User: A phenylalanine on a strand just past the N-terminus stands out in this site, next to a largely helical surface. The target is a bacterial type II toxin-antitoxin toxin of the RelE/ParE family, and the binder is an antibody Fv.

Target sequence: MDFEIEKKELIELYTTGKSKRLPPGIAYKFVDRIERIKASKTIDDLRNPPSMNFEKMQGHDNTFSIRLNQQYRLIFIVEFADKEMKTGKVYVKEIWDHGKKY

Starting heavy chain (HC) and light chain (LC): VH: QVQLVESGGGLVKPGGSLRLSCAASGFTITDYLLNWVRQAPGKGLEWVGRILGKELDYTTDHAAPVKGRFAISRDDSENTLYLQMNSLKTEDTAVYYCTTDIYRARFTYDNDPNVWGQGTMVTVSS VL: DIQMTQSPSSLSASVGDRVTITCRAGQSIGITLNWYQQKPGKAPKLLIYAASYLYSGVPSRFSGSGSGTDFTLTISSLQREDFATYYCQQWLGTSSFGGGTKVEIK

Predicted complex (target, then binder):
């Protein structure tokens, strides 16, 4: 699925591996999840592996999360292209730690 | 069809300077991370440096052997990447390639092209 | 700059052989590793990105595996057109290439 990263800090993390606020090594997890999104044919492909804990977020339209590690989650929105809500473009929004947004 | 074409290579004496250009056609460089990679005759590939897009203020990074001597720039309106090489050494003798990264600075699509030029030869010799 | 150690430096194989090339990073790089093929006098071509993802148009006999520090490029059944030099590249932050593996057909 096509994707776009919206926050400058996440673009920097994806391209350079640098972050002022996130621990060393989170960049490699972030890249891993982005590459999984890129390689996915449908949103259901993100349910594997189960350890990513793919979830639809309550109270937000078409907003989803997956684990980066035990502490951090990647938050993204899907602009679906089909009525079955299976395919579309992913907008990478934020990284969260228990409500703290990055 | 997408293409990158390097130019500006040639013979230069040690301590001299040279400016390479890399012109893109069939696509716009605006959203791409752009790299310079070199290859000495009969040797392996060596990364020279990278320039990011406008969203990251065109930040550059360079390999240690060229840091402080080489400068990467881009002109998105001219669809062109540049490499300014100063204080040239004999060990800088190589074919210089420009290339897109498969990873864009801001977004990516299925089938994002990894484009390489055919290279331009730089010879640093007394 | 992260050191990438590639082995072997060269190998000879017959058409139909399974070929394995390894790349070792001096520190953990996650999956931020690409594999390239280069034929004499030509620019490199991307084969595998992010350690294991096949680039568009690349034959399925090519595969990549690994994460962290140890990575493998495999050619399941070597073809005549696979005679080339292969490079790994770490690409997050500063980038670096492995020393290359020249694959020669017997």
């Amino acid at each position: 699925m096509d994707f776009e990263i919206e926050k400058k800090e996440l673009i920097e993390l994806y391209t350079t591996g640098k972050s002022k606020r996130l621990p060393p090594g989170i960049a490699y997890k972030f890249v891993d999840r982005i590459e999984r999104i890129k390689a996915s044919k449908t949103i259901d492909d993100l349910r594997n592996p189960p350890s990513m804990n793919f979830e639809k977020m309550q109270g937000h339209d078409n907003t989803f999360s997956i684990r980066l590690n035990q502490q951090y989650r990647l938050i993204f929105i899907v602009e679906f292209a089909d009525k079955e809500m299976k395919t579309g473009k992913v907008y990478v929004k934020e990284i969260w730690d228990h409500g703290k947004k990055y | 069809q997408v293409q990158l074409v390097e130019s500006g290579g040639g013979l230069v004496k040690p301590g001299g300077s040279l400016r390479l250009s890399c012109a893109a056609s069939g696509f716009t460089i605006t959203d791409y991370l752009l790299n310079w990679v070199r290859q000495a005759p009969g040797k392996g590939l060596e990364w020279v440096g990278r320039i990011l897009g406008k969203e990251l203020d065109y930040t550059t990074d360079h390999a240690a052997p060229v840091k402080g001597r080489f400068a990467i720039s881009r002109d998105d309106s001219e669809n062109t990447l540049y490499l300014q090489m100063n204080s040239l050494k004999t060990e800088d003798t190589a074919v210089y390639y420009c290339t897109t990264d498969i990873y864009r600075a801001r977004f990516t699509y299925d089938n994002d092209p990894n484009v390489w030029g055919q290279g331009t030869m730089v010879t640093v010799s007394s | 700059d992260i050191q990438m150690t590639q082995s072997p430096s060269s190998l000879s194989a017959s058409v139909g052989d399974r070929v394995t090339i390894t790349c070792r990073a001096g520190q953990s790089i996650g999956i931020t590793l690409n594999w390239y093929q280069q034929k004499p006098g030509k620019a490199p071509k991307l084969l595998i990105y992010a350690a294991s993802y096949l680039y568009s148009g690349v034959p399925s006999r090519f595969s990549g595996s690994g994460s962290g520090t140890d990575f493998t490029l495999t050619i399941s059944s070597l073809q005549r057109e696979d005679f080339a030099t292969y490079y790994c590249q770490q690409w997050l932050g500063t980038s670096s290439f492995g020393g290359g593996t020249k694959v020669e057909i017997k």

How do they meet?

Advisor: All structures and binding effects here are a prediction model's presumably reasonable guesses, not measurements. Numbering runs sequentially along each chain, and residues without HC or LC belong to the target. CDR-H3 lies along the stretch from D2 to I5, which includes that phenylalanine, F3. CDR-H2 covers K8, I11 and E12, while the LC reaches from T16 across to V31 and E35. Each trial is compared with the baseline, the best design so far.

User: What does A to I at HC position 105 do?

Advisor: It is predicted to boost binding and becomes the baseline. The alanine, in CDR-H3, only grazes I11 and T15. Isoleucine rests against I11 and takes over the backbone hydrogen bond to I5 from HC R106. HC F107 trades E4 for M1 and a backbone bond to F3, and HC Y103 moves from E35 to T15. The larger hydrophobic side chain seems to reseat the loop along the strand.

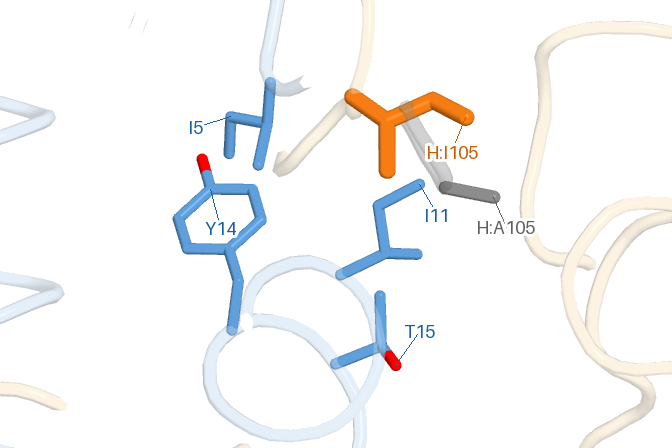
A to I at HC 105 near I5, I11, Y14 and T15, with the old binder overlaid on the new pose: old side chain gray, new one orange, target residues blue. These views use one predicted model apiece and draw its polar contacts as dashes; the text follows the consensus of the predictions, so the two can differ.

User: And F to W at HC position 107?

Advisor: Predicted binding is essentially unchanged, so the baseline stands. Like phenylalanine, tryptophan lies against F3 and K38 and bonds to the F3 backbone. It gives up M1, and HC Y103 loses T15. The larger ring appears to fit without adding anything.

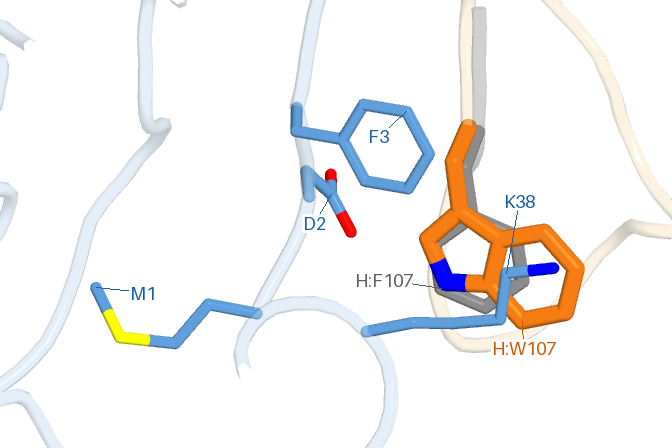
F to W at HC 107, with target M1, D2, F3 and K38.

User: What about L to R at HC position 52, F to Y at HC position 107 and Y to P at HC position 109 together?

Advisor: The trio is predicted to boost binding, and all three carry forward. In CDR-H2, leucine only brushes T15 and T16, whereas arginine hydrogen bonds to T15, including its backbone. HC Y107 keeps the phenylalanine's contacts. HC P109 rests on D2, replacing a backbone hydrogen bond, and LC I31 gains contact with E35. The arginine's bonds are a plausible cause, but no single mutation can take the credit.

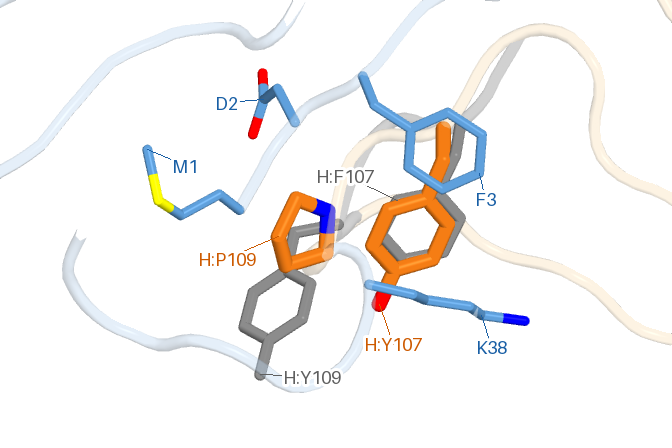
F to Y at HC 107 and Y to P at HC 109, with target M1, D2, F3 and K38.

User: How does R to M at HC position 104 fare?

Advisor: The prediction hardly moves, and arginine stays. This CDR-H3 arginine skims F3, I5, Y14 and K38. Methionine makes a backbone hydrogen bond with Y14, but HC P109 leaves D2 and HC D112 loses its salt bridge to K38. The gain and losses may cancel.

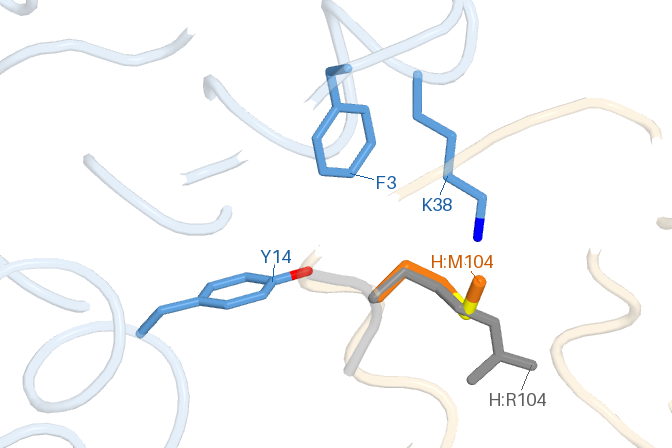
R to M at HC 104, with target F3, Y14 and K38.

User: What happens with L to N at LC position 92?

Advisor: It is predicted to diminish binding and is dropped. In the baseline, this CDR-L3 leucine just grazes G17 and A27. Asparagine hydrogen bonds to K18, HC R52 gains a salt bridge to E12, and LC W91 reaches T15 and T16. However, HC L56 loses E12, HC Y107 loses M1 and HC P109 loses D2. The pose seems to shift at the HC's expense.

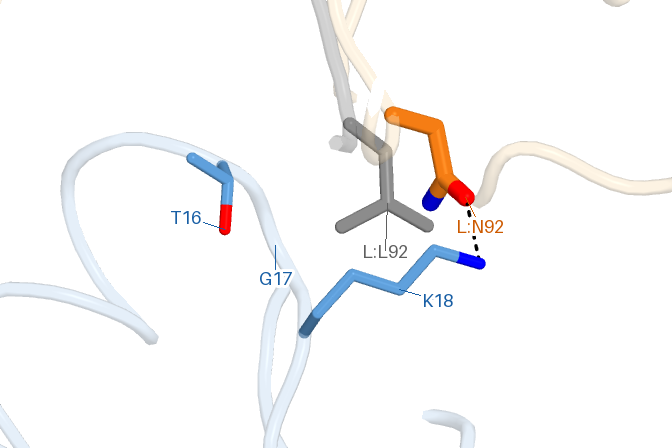
L to N at LC 92, with target T16, G17 and K18 and the old binder overlaid on the new pose.

User: And L to I at LC position 92?

Advisor: This is predicted to diminish binding sharply, so leucine remains. Isoleucine lightly touches T16 and G17 instead of G17 and A27, which hardly explains such a drop. Branching closer to the backbone may suit the loop poorly.

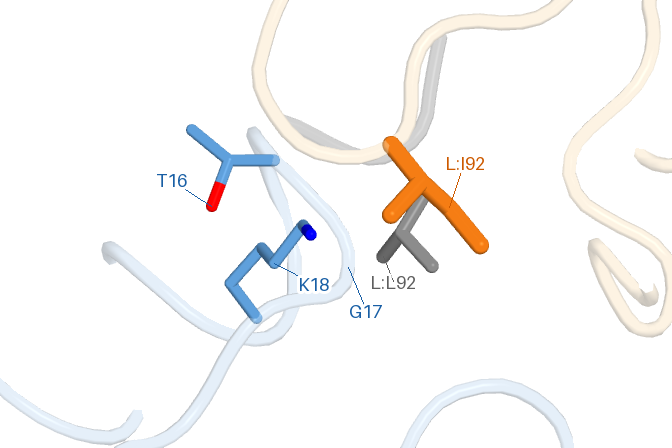
L to I at LC 92, with target T16, G17 and K18 and the old binder overlaid on the new pose.

User: What does I to T at HC position 105 do?

Advisor: Threonine is predicted to diminish binding greatly and is not kept. It preserves the I5 backbone bond and the I11 contact, yet HC Y107 loses M1, HC P109 loses D2 and LC T32 loses V31. Given the alanine result too, the surface around I11 probably favors a larger nonpolar partner.

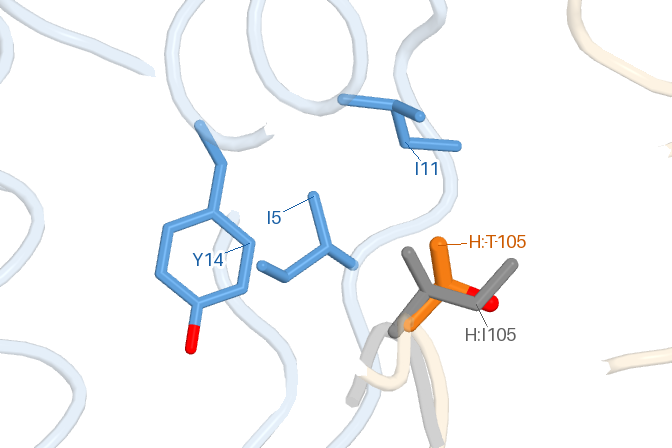
I to T at HC 105, with target I5, I11 and Y14.

User: How about combining P to F at HC position 109, T to R at LC position 32 and G to S at LC position 93?

Advisor: Together they are predicted to diminish binding, and none is retained. HC F109 only skims D2, where proline sits snugly. In CDR-L1, LC R32 abandons V31 to touch G17 and bond to the L13 and Y14 backbone. LC S93 turns glycine's faint contact into a backbone bond with T16 and also meets K18.

Elsewhere, HC R52 pairs with E12 but nears the positive K18, while LC W91 loses V31, LC I31 loses E35 and HC Y103 loses T15. The new polar bonds may not repay the lost packing, though the mutations cannot be judged separately.

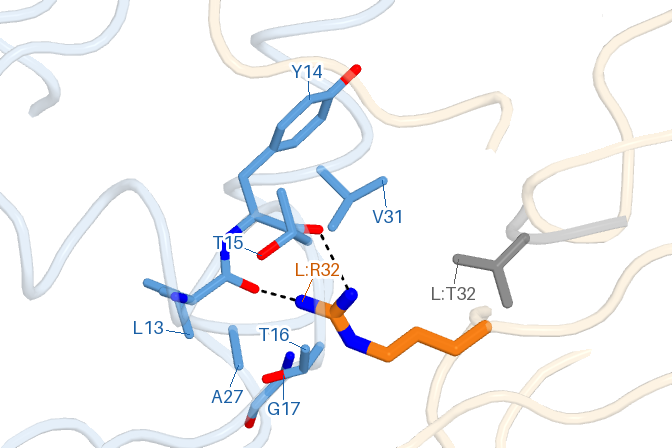
T to R at LC 32, with target L13, Y14, T15, T16, G17, A27 and V31.

User: What about L to G at LC position 92?

Advisor: Glycine is predicted to diminish binding steeply, leaving the baseline in place. It makes only a faint contact with T16, while LC I31 loses E35, and both LC T32 and LC W91 lose V31. Since asparagine and isoleucine also fall short, leucine's particular shape may help position the LC loops.

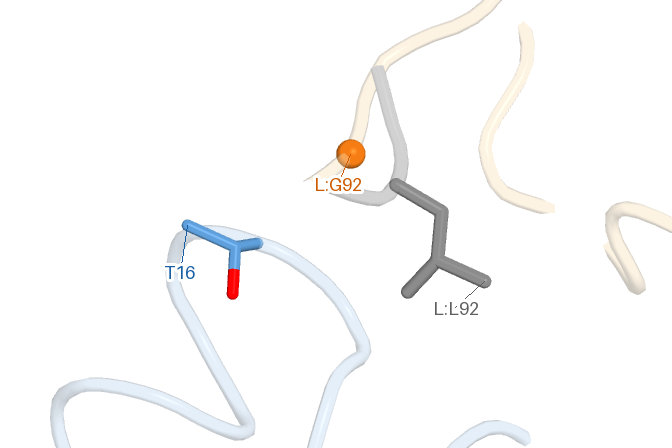
L to G at LC 92, with target T16 and the old binder overlaid on the new pose.

User: Take L to Y at HC position 56, Y to G at HC position 103 and Y to F at HC position 107. What follows?

Advisor: The set is predicted to diminish binding severely and is discarded. It yields no reliable pose, so its contacts are unknown. In the baseline, HC L56 covers K8, I11 and E12, while HC Y103 lies on Y14 and T15 and bonds to the Y14 backbone. Phenylalanine at HC 107 has already made the same contacts as tyrosine, so suspicion falls on the other two mutations, without isolating either.

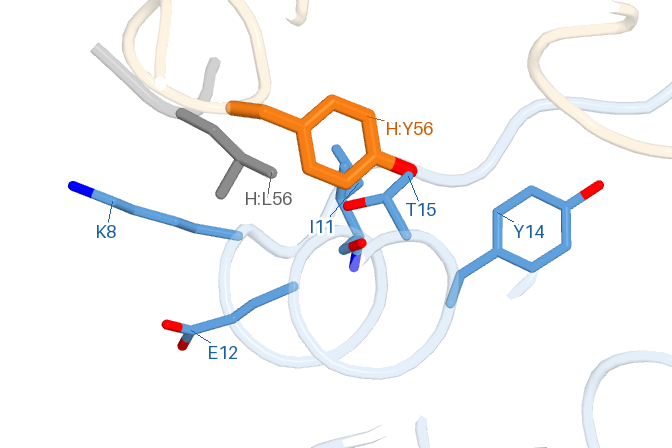
L to Y at HC 56, with the variant overlaid on the earlier pose near target K8, I11, E12, Y14 and T15.

User: And I to T at HC position 102?

Advisor: This mutation is predicted to boost binding and joins the baseline. Neither side chain at this CDR-H3 position touches the target consistently. Nearby, HC R104 now settles against F3 and makes a backbone hydrogen bond with Y14, despite approaching the like-charged K38. The benefit is probably indirect, through the shape of the loop.

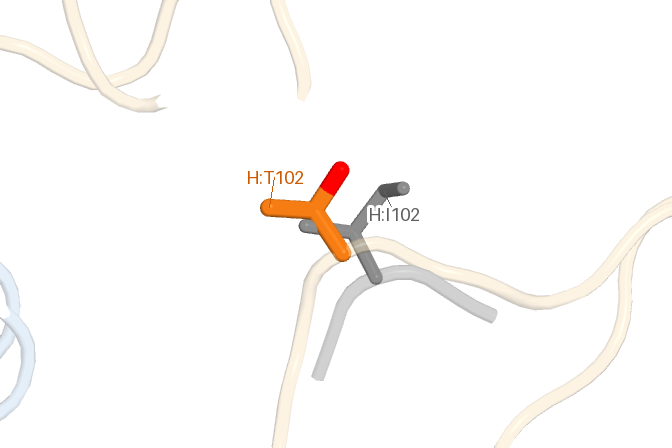
I to T at HC 102, with no target residue close enough to draw.

User: What does A to E at LC position 50 do?

Advisor: It is predicted to diminish binding markedly, so alanine stays. This CDR-L2 residue sits against E35, and glutamate puts one negative charge beside another. LC T32 gains Y28, but HC R52 loses its packing on T15, HC Y103 its bond to Y14 and HC R104 its contact with F3. Repulsion and added bulk plausibly disturb the wider interface.

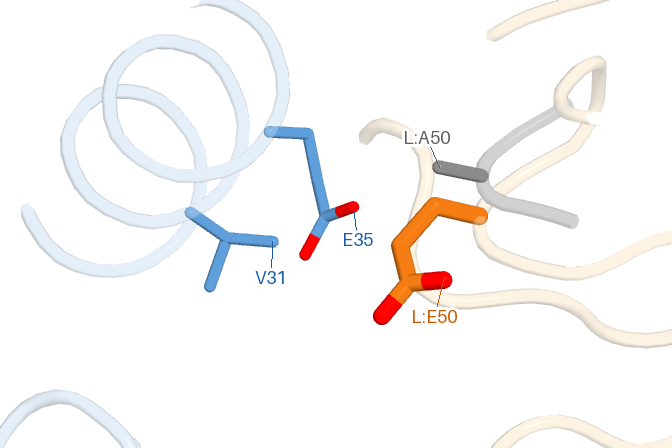
A to E at LC 50, with target V31 and E35.

User: How does R to Y at HC position 106 fare?

Advisor: Tyrosine is predicted to diminish binding heavily and is set aside. The CDR-H3 arginine lies against E4 and forms a salt bridge with it, which a neutral ring cannot do. That loss is a likely cause, but the variant's pose is too uncertain to confirm it.

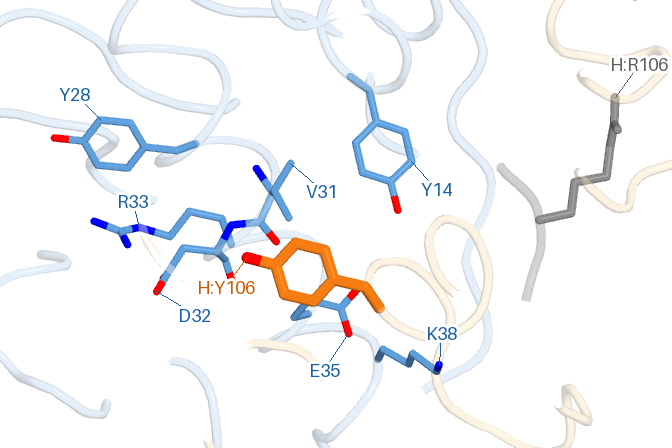
R to Y at HC 106, with the variant overlaid on the earlier pose near target Y14, Y28, V31, D32, R33, E35 and K38.

User: And Y to H at HC position 107?

Advisor: Histidine is predicted to diminish binding, so tyrosine stays. The F3 backbone bond and the packing on F3 and K38 survive, but M1 is lost and HC R104 leaves F3. Tryptophan also loses M1 with no predicted cost, so histidine's smaller, more polar ring is the likelier problem.

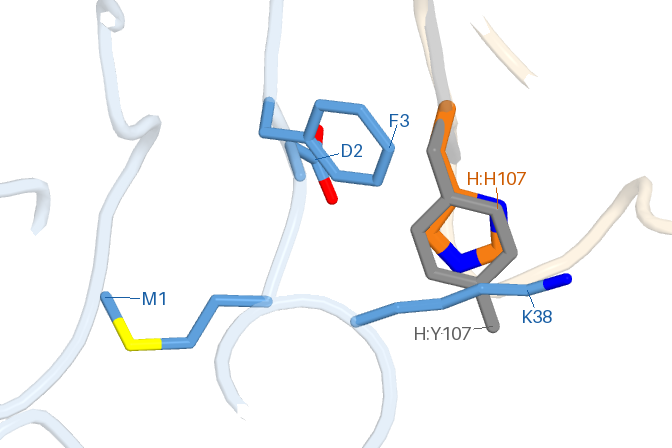
Y to H at HC 107, with target M1, D2, F3 and K38.

User: What about Y to W at HC position 103?

Advisor: The swap is predicted to diminish binding and is not adopted. Tryptophan still covers Y14 and T15 but lacks tyrosine's hydrogen bond to the Y14 backbone. HC R104 moves off F3 and away from K38. New contacts from HC T108 to D2 and LC T32 to Y28 apparently do not compensate.

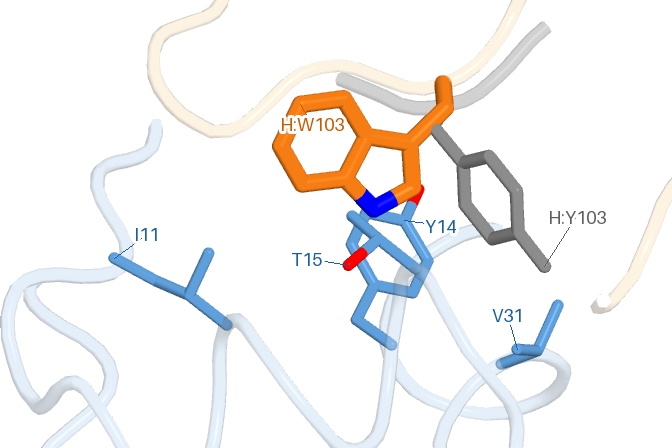
Y to W at HC 103, with target I11, Y14, T15 and V31.

User: What happens with R to V at HC position 104?

Advisor: Valine is predicted to diminish binding substantially, and the baseline holds. It merely grazes F3 and Y14, where arginine packs on the first and bonds to the second. HC Y103 also loses its Y14 bond and HC P109 leaves D2, although HC T108 gains D2 and LC T32 gains Y28. A short, branched side chain seems a poor fit.

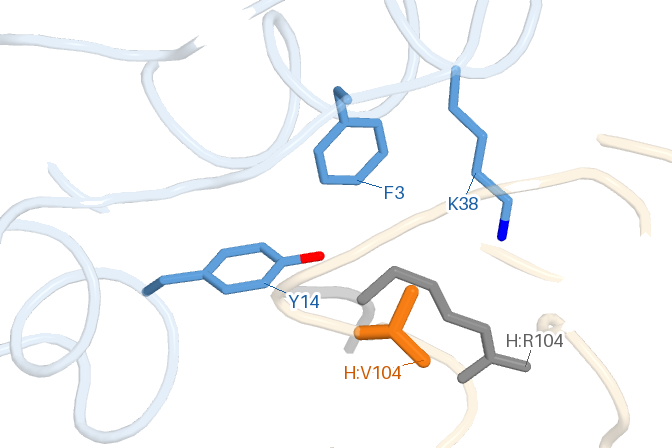
R to V at HC 104, with target F3, Y14 and K38.

User: And R to N at HC position 104?

Advisor: Asparagine is predicted to diminish binding drastically and is rejected. No dependable pose emerges, so no new contacts can be compared with arginine's on F3 and Y14. Methionine's neutral result, albeit on an earlier baseline, suggests that a long, flexible side chain matters more here than charge.

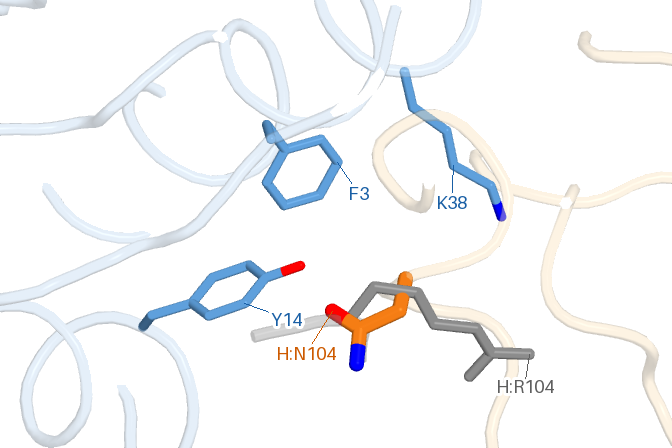
R to N at HC 104, with the variant overlaid on the earlier pose near target F3, Y14 and K38.

User: Which design comes out best overall?

Advisor: The one carrying five HC mutations: L to R at position 52, I to T at 102, A to I at 105, F to Y at 107 and Y to P at 109. It is predicted to bind far better than the start, with a confidently modelled interface.

Its sequences: VH: QVQLVESGGGLVKPGGSLRLSCAASGFTITDYLLNWVRQAPGKGLEWVGRIRGKELDYTTDHAAPVKGRFAISRDDSENTLYLQMNSLKTEDTAVYYCTTDTYRIRYTPDNDPNVWGQGTMVTVSS VL: DIQMTQSPSSLSASVGDRVTITCRAGQSIGITLNWYQQKPGKAPKLLIYAASYLYSGVPSRFSGSGSGTDFTLTISSLQREDFATYYCQQWLGTSSFGGGTKVEIK

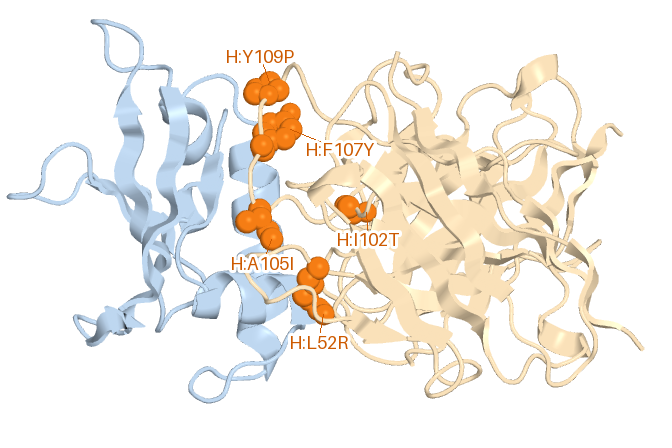
The whole final complex, with the target pale blue, the binder pale orange and side chains that differ from the start as orange spheres.

User: So what does this target want from a binder?

Advisor: The predictions favor a CDR-H3 that pairs with the backbone of F3 and I5. Along it, they favor a sizeable hydrophobic residue at HC 105 against I11, arginine at HC 106 for E4, and a large aromatic at HC 107 over F3 and K38. Tyrosine at HC 103 and a long side chain at HC 104 engage Y14, apparently helped by threonine at HC 102.

Around that core, HC L56 covers I11, HC D57 pairs with K8 and HC D112 with K38. HC R52 bonds to T15 and HC P109 meets D2, though those two are only tested in combination. On the LC, the predictions favor leucine at 92, alanine at 50 and preserved packing on V31 and E35.

They disfavor a negative charge facing E35, short side chains at HC 104 or 105, histidine at HC 107, and new polar bonds that come at the cost of existing packing.